Q: How does a helical minibinder grip a surface where exposed oily groups sit among charges that water already satisfies? That is the problem posed by this thiol-disulfide isomerase, or thioredoxin, from Bacillaceae.

Target: MIELNNKVDFKEAKENKRVVVMFSADWCPDCRILDPAIPNLVENNQDFTFYHADRDALLDVCQEYGVFGIPSFITFHRGEEVSRFVSKDRKTPEDVQSYLNETREKIDH

Starting binder: SIERLKRLLRRIARYEDELRRIIEKLKHSDDMFLMFKDLQDLMENNGFSEDEIEIVLRFFWMIYKEYDDEAKEIIIDILEAALNQ

Co-folded model of the target and the binder:
């Protein structure tokens, strides 16, 4: 995953094609449970570019986009938000893969 | 266990000035997740093990997930109670 360090980085990244932003924090228990699966999710979904946004460092982005729970995902395509997986709920690797499959269909169709 | 959590909270409360600052920030902030980061920092800086940190953070995380609007007040009450012991 590519780390976003500030709002400028976020604004630049979302203008690309098939951009997935994962919002998380090192201290977050549900994020820690999901973290071991992330390398495989990235490798198996290489049509997307995956960015990581630390929730504490990009609080302004989280507030602007209504990211009130972590881990959460928002997908952009050429600057437009196409989908989101934002909630307080624990997200399994299978949940994330399903989200990516649905998102891919939205972009392709 | 509950007993291990209580002992950890008492250890955290030894760092009275740091914990009071965390509580004050929580009371005046719209971002309650700041408490998780600050509490993790407090524990790391004061020699808590990764296991001990996880126990404490998971406990407060469960409160956050279980109680929506009430979670902040409940967490403040727990932290203040630890200071008074």
């Amino acid at each position: 995953m590519i780390e976003l360090n500030n709002k400028v980085d976020f604004k630049e990244a979302k203008e690309n094609k098939r951009v997935v932003v994962m919002f998380s924090a090192d201290w977050c228990p549900d994020c820690r449970i999901l973290d071991p699966a992330i390398p495989n999710l990235v490798e198996n979904n290489q049509d997307f570019t995956f960015y990581h946004a630390d929730r504490d460092a990009l609080l302004d982005v989280c507030q602007e986009y209504g990211v009130f729970g972590i881990p959460s995902f928002i997908t952009f395509h050429r600057g437009e938000e196409v989908s989101r997986f934002v909630s307080k709920d624990r997200k399994t690797p299978e949940d994330v893969q399903s989200y990516l499959n649905e998102t891919r269909e939205k972009i392709d169709h | 266990s509950i007993e291990r959590l209580k002992r950890l909270l008492r250890r955290i409360a030894r760092y009275e000035d740091e914990l009071r600052r965390i509580i004050e920030k929580l009371k005046h902030s719209d971002d309650m997740f700041l408490m998780f980061k600050d509490l993790q920092d407090l524990m790391e800086n004061n020699g808590f093990s990764e296991d001990e940190i996880e126990i404490v953070l998971r406990f407060f995380w469960m409160i956050y997930k279980e109680y929506d609007d009430e979670a902040k007040e409940i967490i403040i009450d727990i932290l203040e109670a630890a200071l008074n012991q």

A: It has to cover the oily groups while giving nearby charges a partner. On the target, these include Trp27, Pro29 and Ile70, amid Asp30, Arg32, Arg55, Asp56 and Lys88. All structures and binding effects here are computed predictions, not laboratory measurements.

Q: The first trial mutates the binder's third helix with F33Y. What happens?

A: Phe33 rests against target Trp27, Arg55 and Ile70. With tyrosine, predicted binding is far weaker. The model cannot place the binder reliably, so no contacts explain the loss.

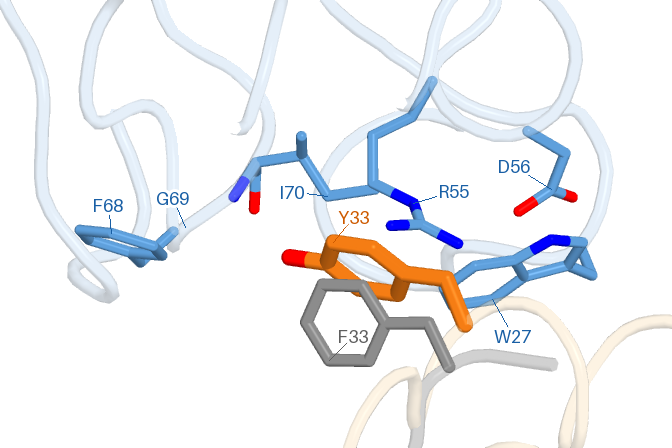
F33Y laid onto the earlier pose near Trp27, Arg55 and Ile70, with the old side chain gray, the new one orange and target residues blue. Throughout, dashed lines are the polar contacts of just the one model drawn; only those that persist from model to model count as bonds in the text.

Q: What about Q40F, on the same helix?

A: Gln40 lies against target Trp27. The mutation is predicted to boost binding and is kept, giving the best design so far. Phe40 holds that contact and binder Lys37 joins it, though binder Asp31 leaves target Leu59. An aromatic ring probably covers tryptophan better than a polar amide does.

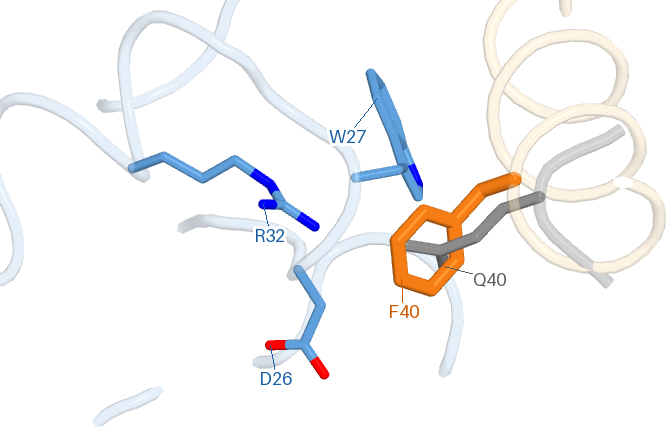
Q40F with target Asp26, Trp27 and Arg32.

Q: And K37M?

A: Binder Lys37 touches target Trp27 and Asp56. This variant is less likely to bind, by the model. Methionine reaches both, but perhaps misses lysine's attraction to the aspartate.

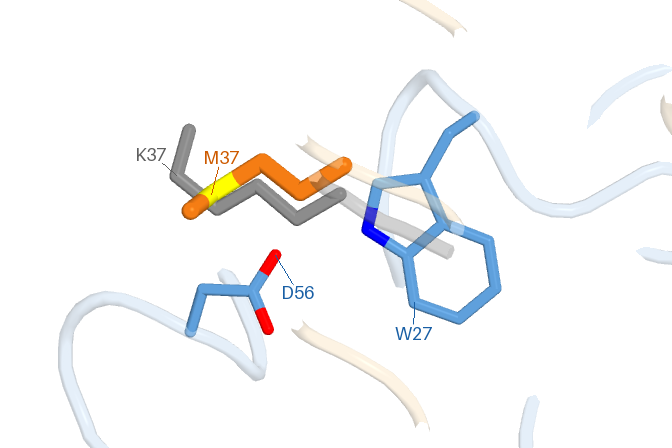
K37M with target Trp27 and Asp56.

Q: How does F33W fare?

A: Binder Phe33 still meets target Trp27, Arg55 and Ile70. Predicted binding is much weaker, and no trustworthy pose emerges. The double ring may be too bulky here.

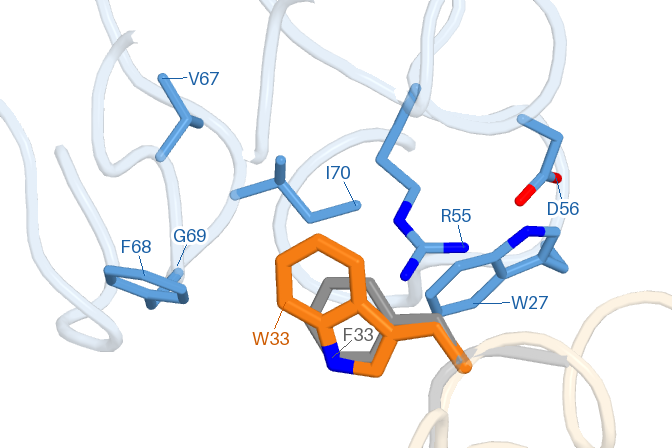
F33W with target Trp27, Arg55 and Ile70.

Q: What does D31Y do, in a binder loop?

A: Asp31 forms a salt bridge with target Arg55. Replacing it is predicted to diminish binding. Tyr31 hydrogen-bonds to target Arg55 and Asp56 and touches Leu59, while binder Arg58 reaches target Pro29. These gains apparently fail to repay the lost charge pair.

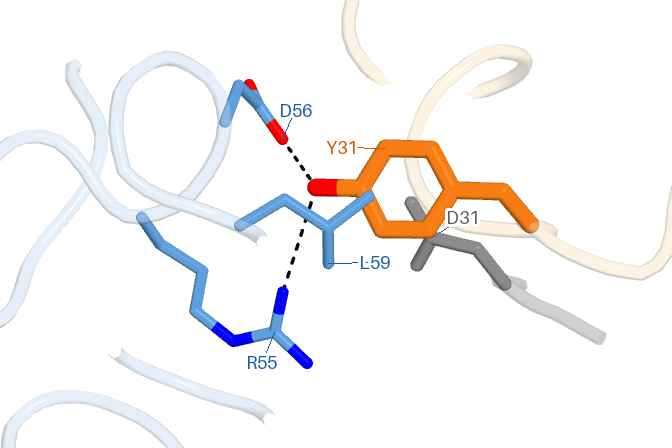
D31Y with target Arg55, Asp56 and Leu59.

Q: Suppose the mutation is K37Y?

A: Binder Lys37 spans target Trp27 and Asp56, and with tyrosine predicted binding is weaker. The ring keeps both neighbors, as methionine does, which again suggests that the positive charge is useful.

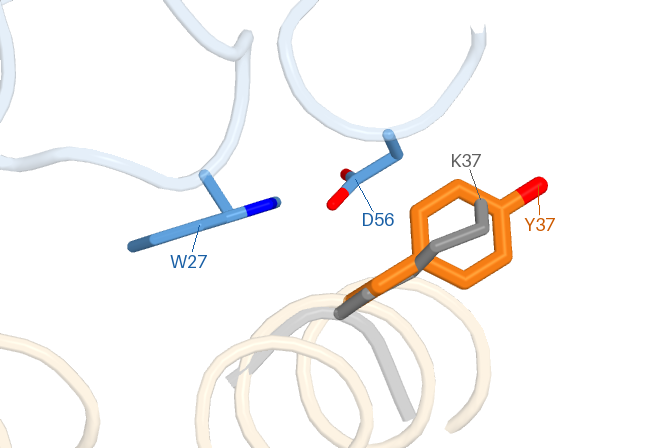
K37Y with target Trp27 and Asp56.

Q: What about L57Y, on the binder's fourth helix?

A: Leu57 leans on target Trp27. Predicted binding is about the same, so leucine stays. Tyr57 adds target Pro29, but binder Trp61 trades target Trp27 and Cys28 for Lys88. With other small shifts, gains and losses seem to cancel.

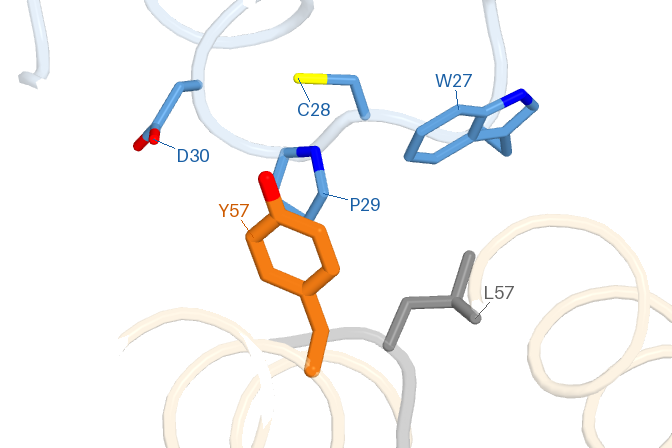
L57Y with target Trp27, Cys28, Pro29 and Asp30.

Q: And reversing a charge with K65D?

A: Binder Lys65 makes a salt bridge with target Asp30. The reversal is predicted to diminish binding. Asp65 only grazes target Lys88, and binder Trp61 loses some contact with Asp30. Binder Arg58 now pairs with Asp30, apparently without making up for the broken bridge.

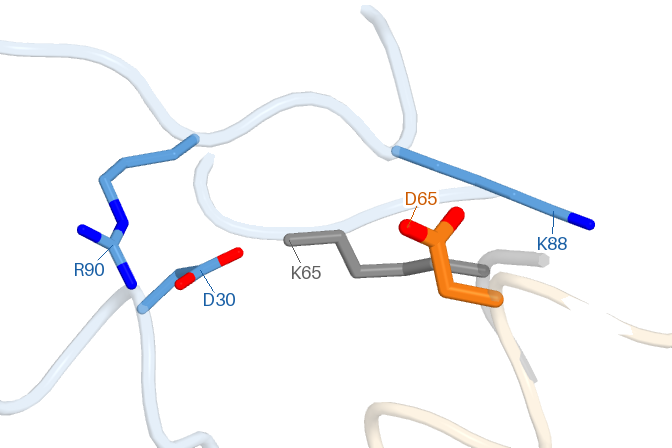
K65D with target Asp30, Lys88 and Arg90.

Q: What does F33Y do with Phe40 in place?

A: Binder Phe33 lies against target Trp27, Arg55 and Ile70. This time predicted binding is stronger, and this becomes the best design so far. Tyr33 keeps those neighbors, adds target Gly69 and hydrogen-bonds to the Ile70 backbone, though binder Tyr64 loses its bond to the target Phe68 backbone. Only Q40F separates this from the first trial, so Phe40 may steady a pose that can use the hydroxyl.

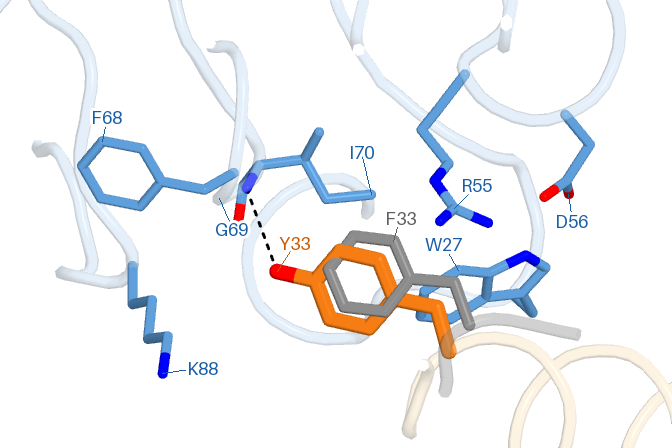
F33Y with target Trp27, Arg55, Gly69 and Ile70.

Q: How do E50D and E54M fare together?

A: Both binder glutamates form salt bridges with target Arg32. The variant is far more likely to bind, by the model, and both mutations carry forward. Asp50 keeps a bridge while Met54 lies against target Pro29 and Arg32. Pairing the charge while covering oily surface may be the advantage, but neither mutation can be credited alone.

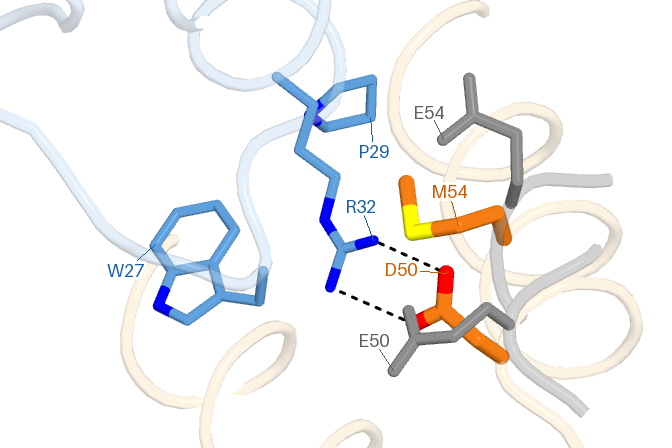
E50D and E54M with target Trp27, Pro29 and Arg32.

Q: What about F36Y with K37R?

A: Binder Phe36 and Lys37 both touch target Trp27, and Lys37 also meets Asp56. Predicted binding is far weaker. The replacements keep those contacts, but binder Met54 leaves target Pro29 and binder Arg58 nears target Arg90, a like charge. Either mutation could be disturbing the fit.

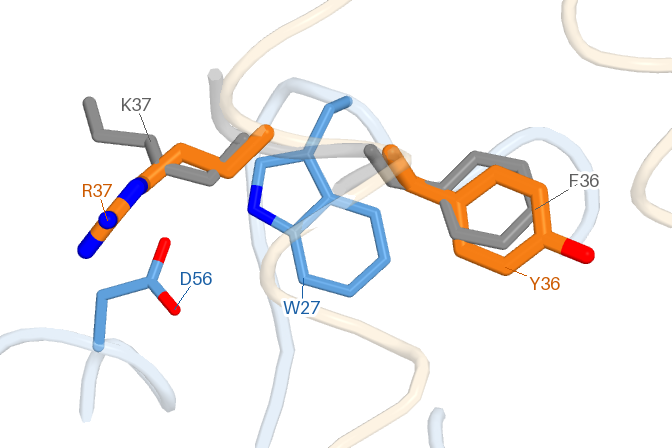
F36Y and K37R with target Trp27 and Asp56.

Q: And Y33Q?

A: Binder Tyr33 touches target Trp27, Arg55, Gly69 and Ile70, bonding to the Ile70 backbone. Glutamine is predicted to diminish binding greatly. It bonds to the target Phe68 backbone instead and loses Gly69 and Ile70, while binder Met54 slips off target Pro29. A hydrogen bond seems insufficient without the ring.

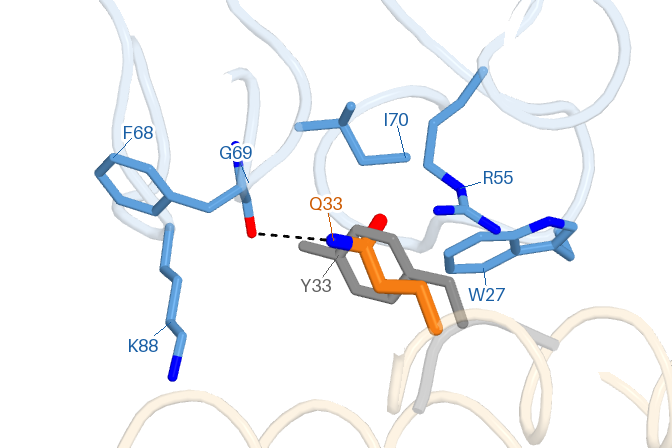
Y33Q with target Trp27, Arg55, Phe68 and Ile70.

Q: What does E73Q do, on the binder's fifth helix?

A: Glu73 has no lasting contact with the target. Predicted binding is essentially unchanged, and the mutation is not kept. Glutamine makes no steady contact either, which probably explains the indifference.

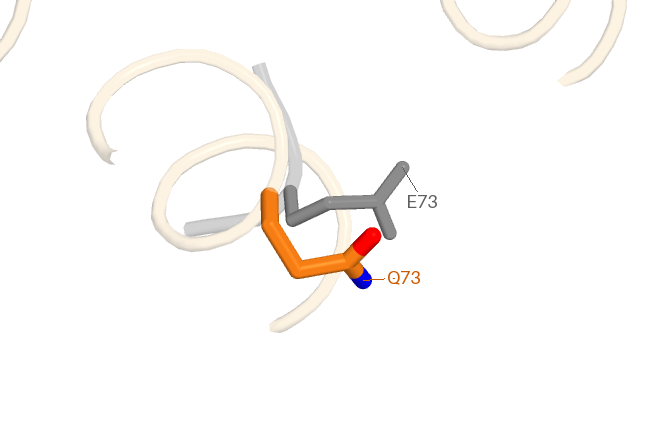
E73Q, with no target residue close enough to draw.

Q: How about M54Y?

A: Binder Met54 covers target Pro29 and Arg32. With tyrosine, the design is much less likely to bind, by the model. Tyr54 finds no steady partner, perhaps because a rigid ring cannot settle where a flexible chain does.

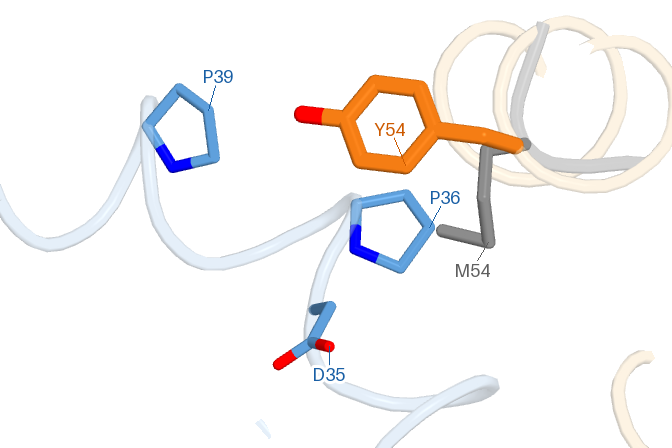
M54Y with target Asp35, Pro36 and Pro39, the old binder laid onto the new pose.

Q: What if D31Q and D50N swap acids for amides?

A: Binder Asp31 pairs with target Arg55, and Asp50 with target Arg32. Predicted binding is far weaker. Gln31 loses steady contact, Asn50 only brushes Arg32, and binder Tyr33 leaves target Gly69. The lost salt bridges are the likely cause, though their shares are unknown.

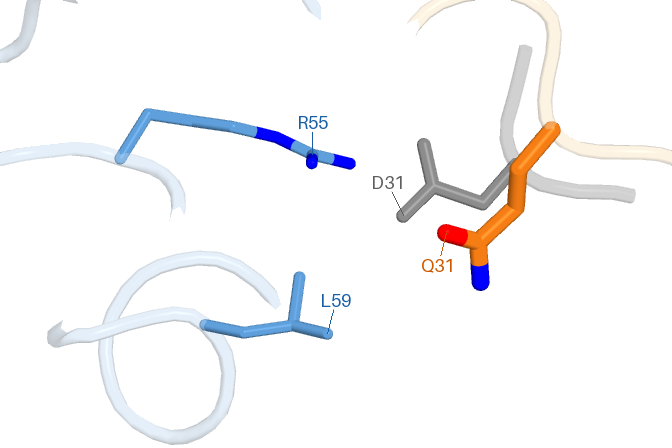
D31Q with target Arg55 and Leu59.

Q: And L57M?

A: Binder Leu57 sits against target Trp27. The variant is about as likely to bind, by the model, and leucine stays. Methionine makes the same contact, so this position seems to accept several hydrophobic shapes.

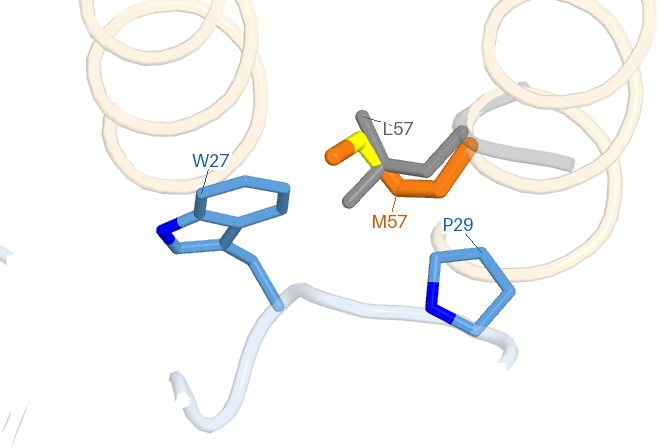
L57M with target Trp27 and Pro29.

Q: What comes of L26H with K65R?

A: Binder Leu26 has no steady target partner, while Lys65 pairs with target Asp30. Together the mutations are predicted to diminish binding sharply. Arg65 keeps the bridge but approaches target Arg90, and binder Met54 leaves target Pro29. Repulsion may contribute, or His26, still without a target contact, may unsettle the binder's fold.

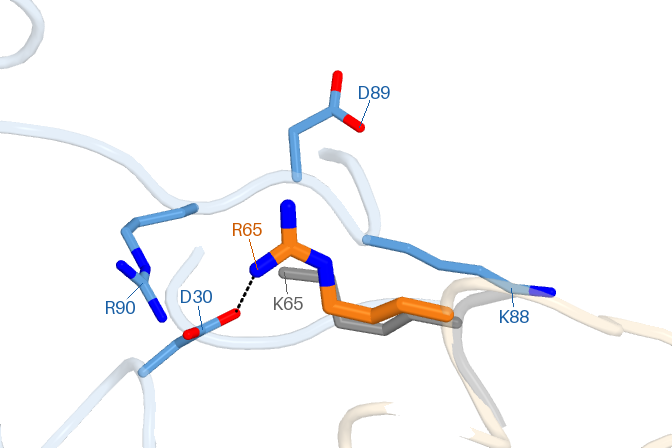
K65R with target Asp30, Lys88, Asp89 and Arg90.

Q: And D31E with L57R?

A: Binder Asp31 pairs with target Arg55, and Leu57 touches target Trp27. Predicted binding is much weaker, and the model finds no dependable pose. Burying a charge at position 57 could be costly, but the longer acid could also be responsible.

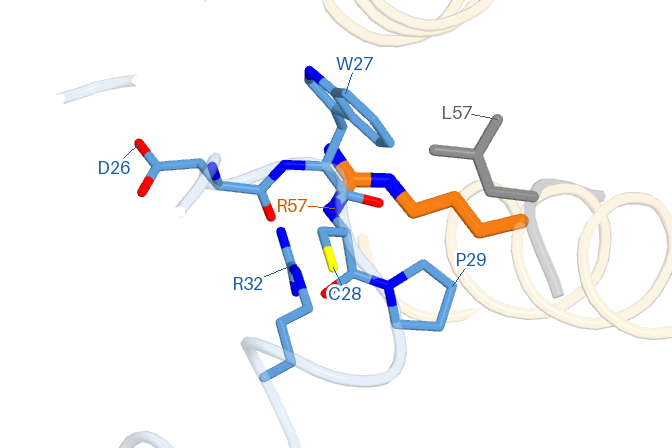
L57R laid onto the earlier pose near target Trp27, Pro29 and Arg32.

Q: What about N46H?

A: Binder Asn46 makes no steady target contact. Predicted binding hardly changes, so asparagine stays. Histidine also finds no partner, suggesting that this position lies outside the interface.

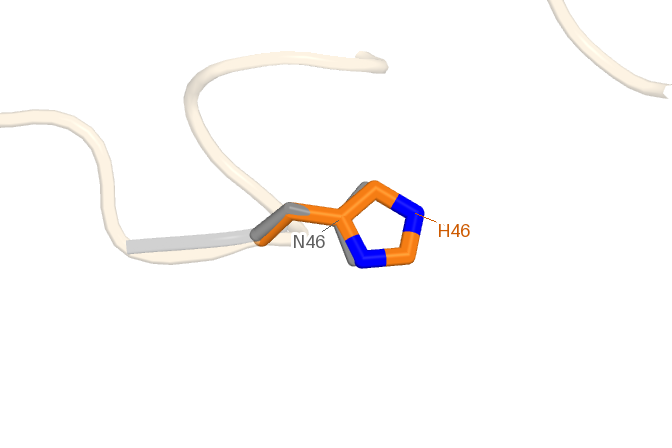
N46H, with no target residue near enough to draw.

Q: Which design is best overall?

A: The one carrying F33Y, Q40F, E50D and E54M. Its predicted binding is far stronger than the starting binder's, and its interface is modelled with confidence.

Final binder: SIERLKRLLRRIARYEDELRRIIEKLKHSDDMYLMFKDLFDLMENNGFSDDEIMIVLRFFWMIYKEYDDEAKEIIIDILEAALNQ

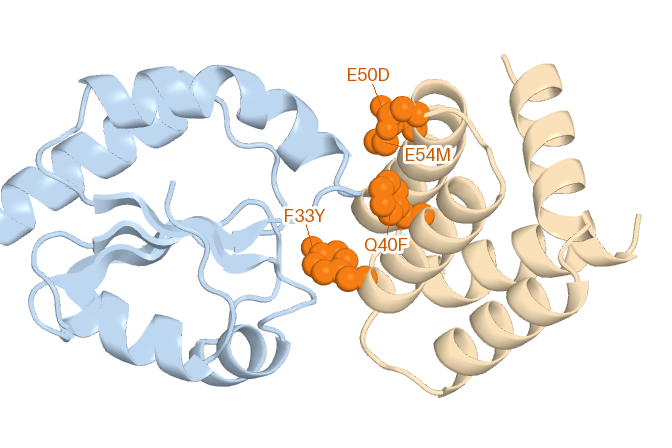
The final complex, with the target pale blue, the binder pale orange and side chains that differ from the start as orange spheres.

Q: So what does this target want from a binder?

A: The predictions favor surrounding target Trp27 with binder Tyr33, Phe36, Lys37, Phe40, Leu57 and Trp61. Tyrosine at 33 can also bond to the target Ile70 backbone, but is favored only once Phe40 is present. Position 57 tolerates leucine, methionine or tyrosine, while flexible Met54 suits target Pro29 and Arg32. Trp61 also hydrogen-bonds to target Asp30, though it goes untested.

Around that core, the predictions favor opposite charges: binder Asp31 at target Arg55, Asp50 at Arg32, Lys65 at Asp30, and Lys37 near Asp56. They argue against tryptophan or glutamine at 33, tyrosine at 54, and removing or reversing those charges, even when the replacement makes more contacts. Arginine at 37, 57 or 65 also warrants caution, though each appears only alongside another mutation.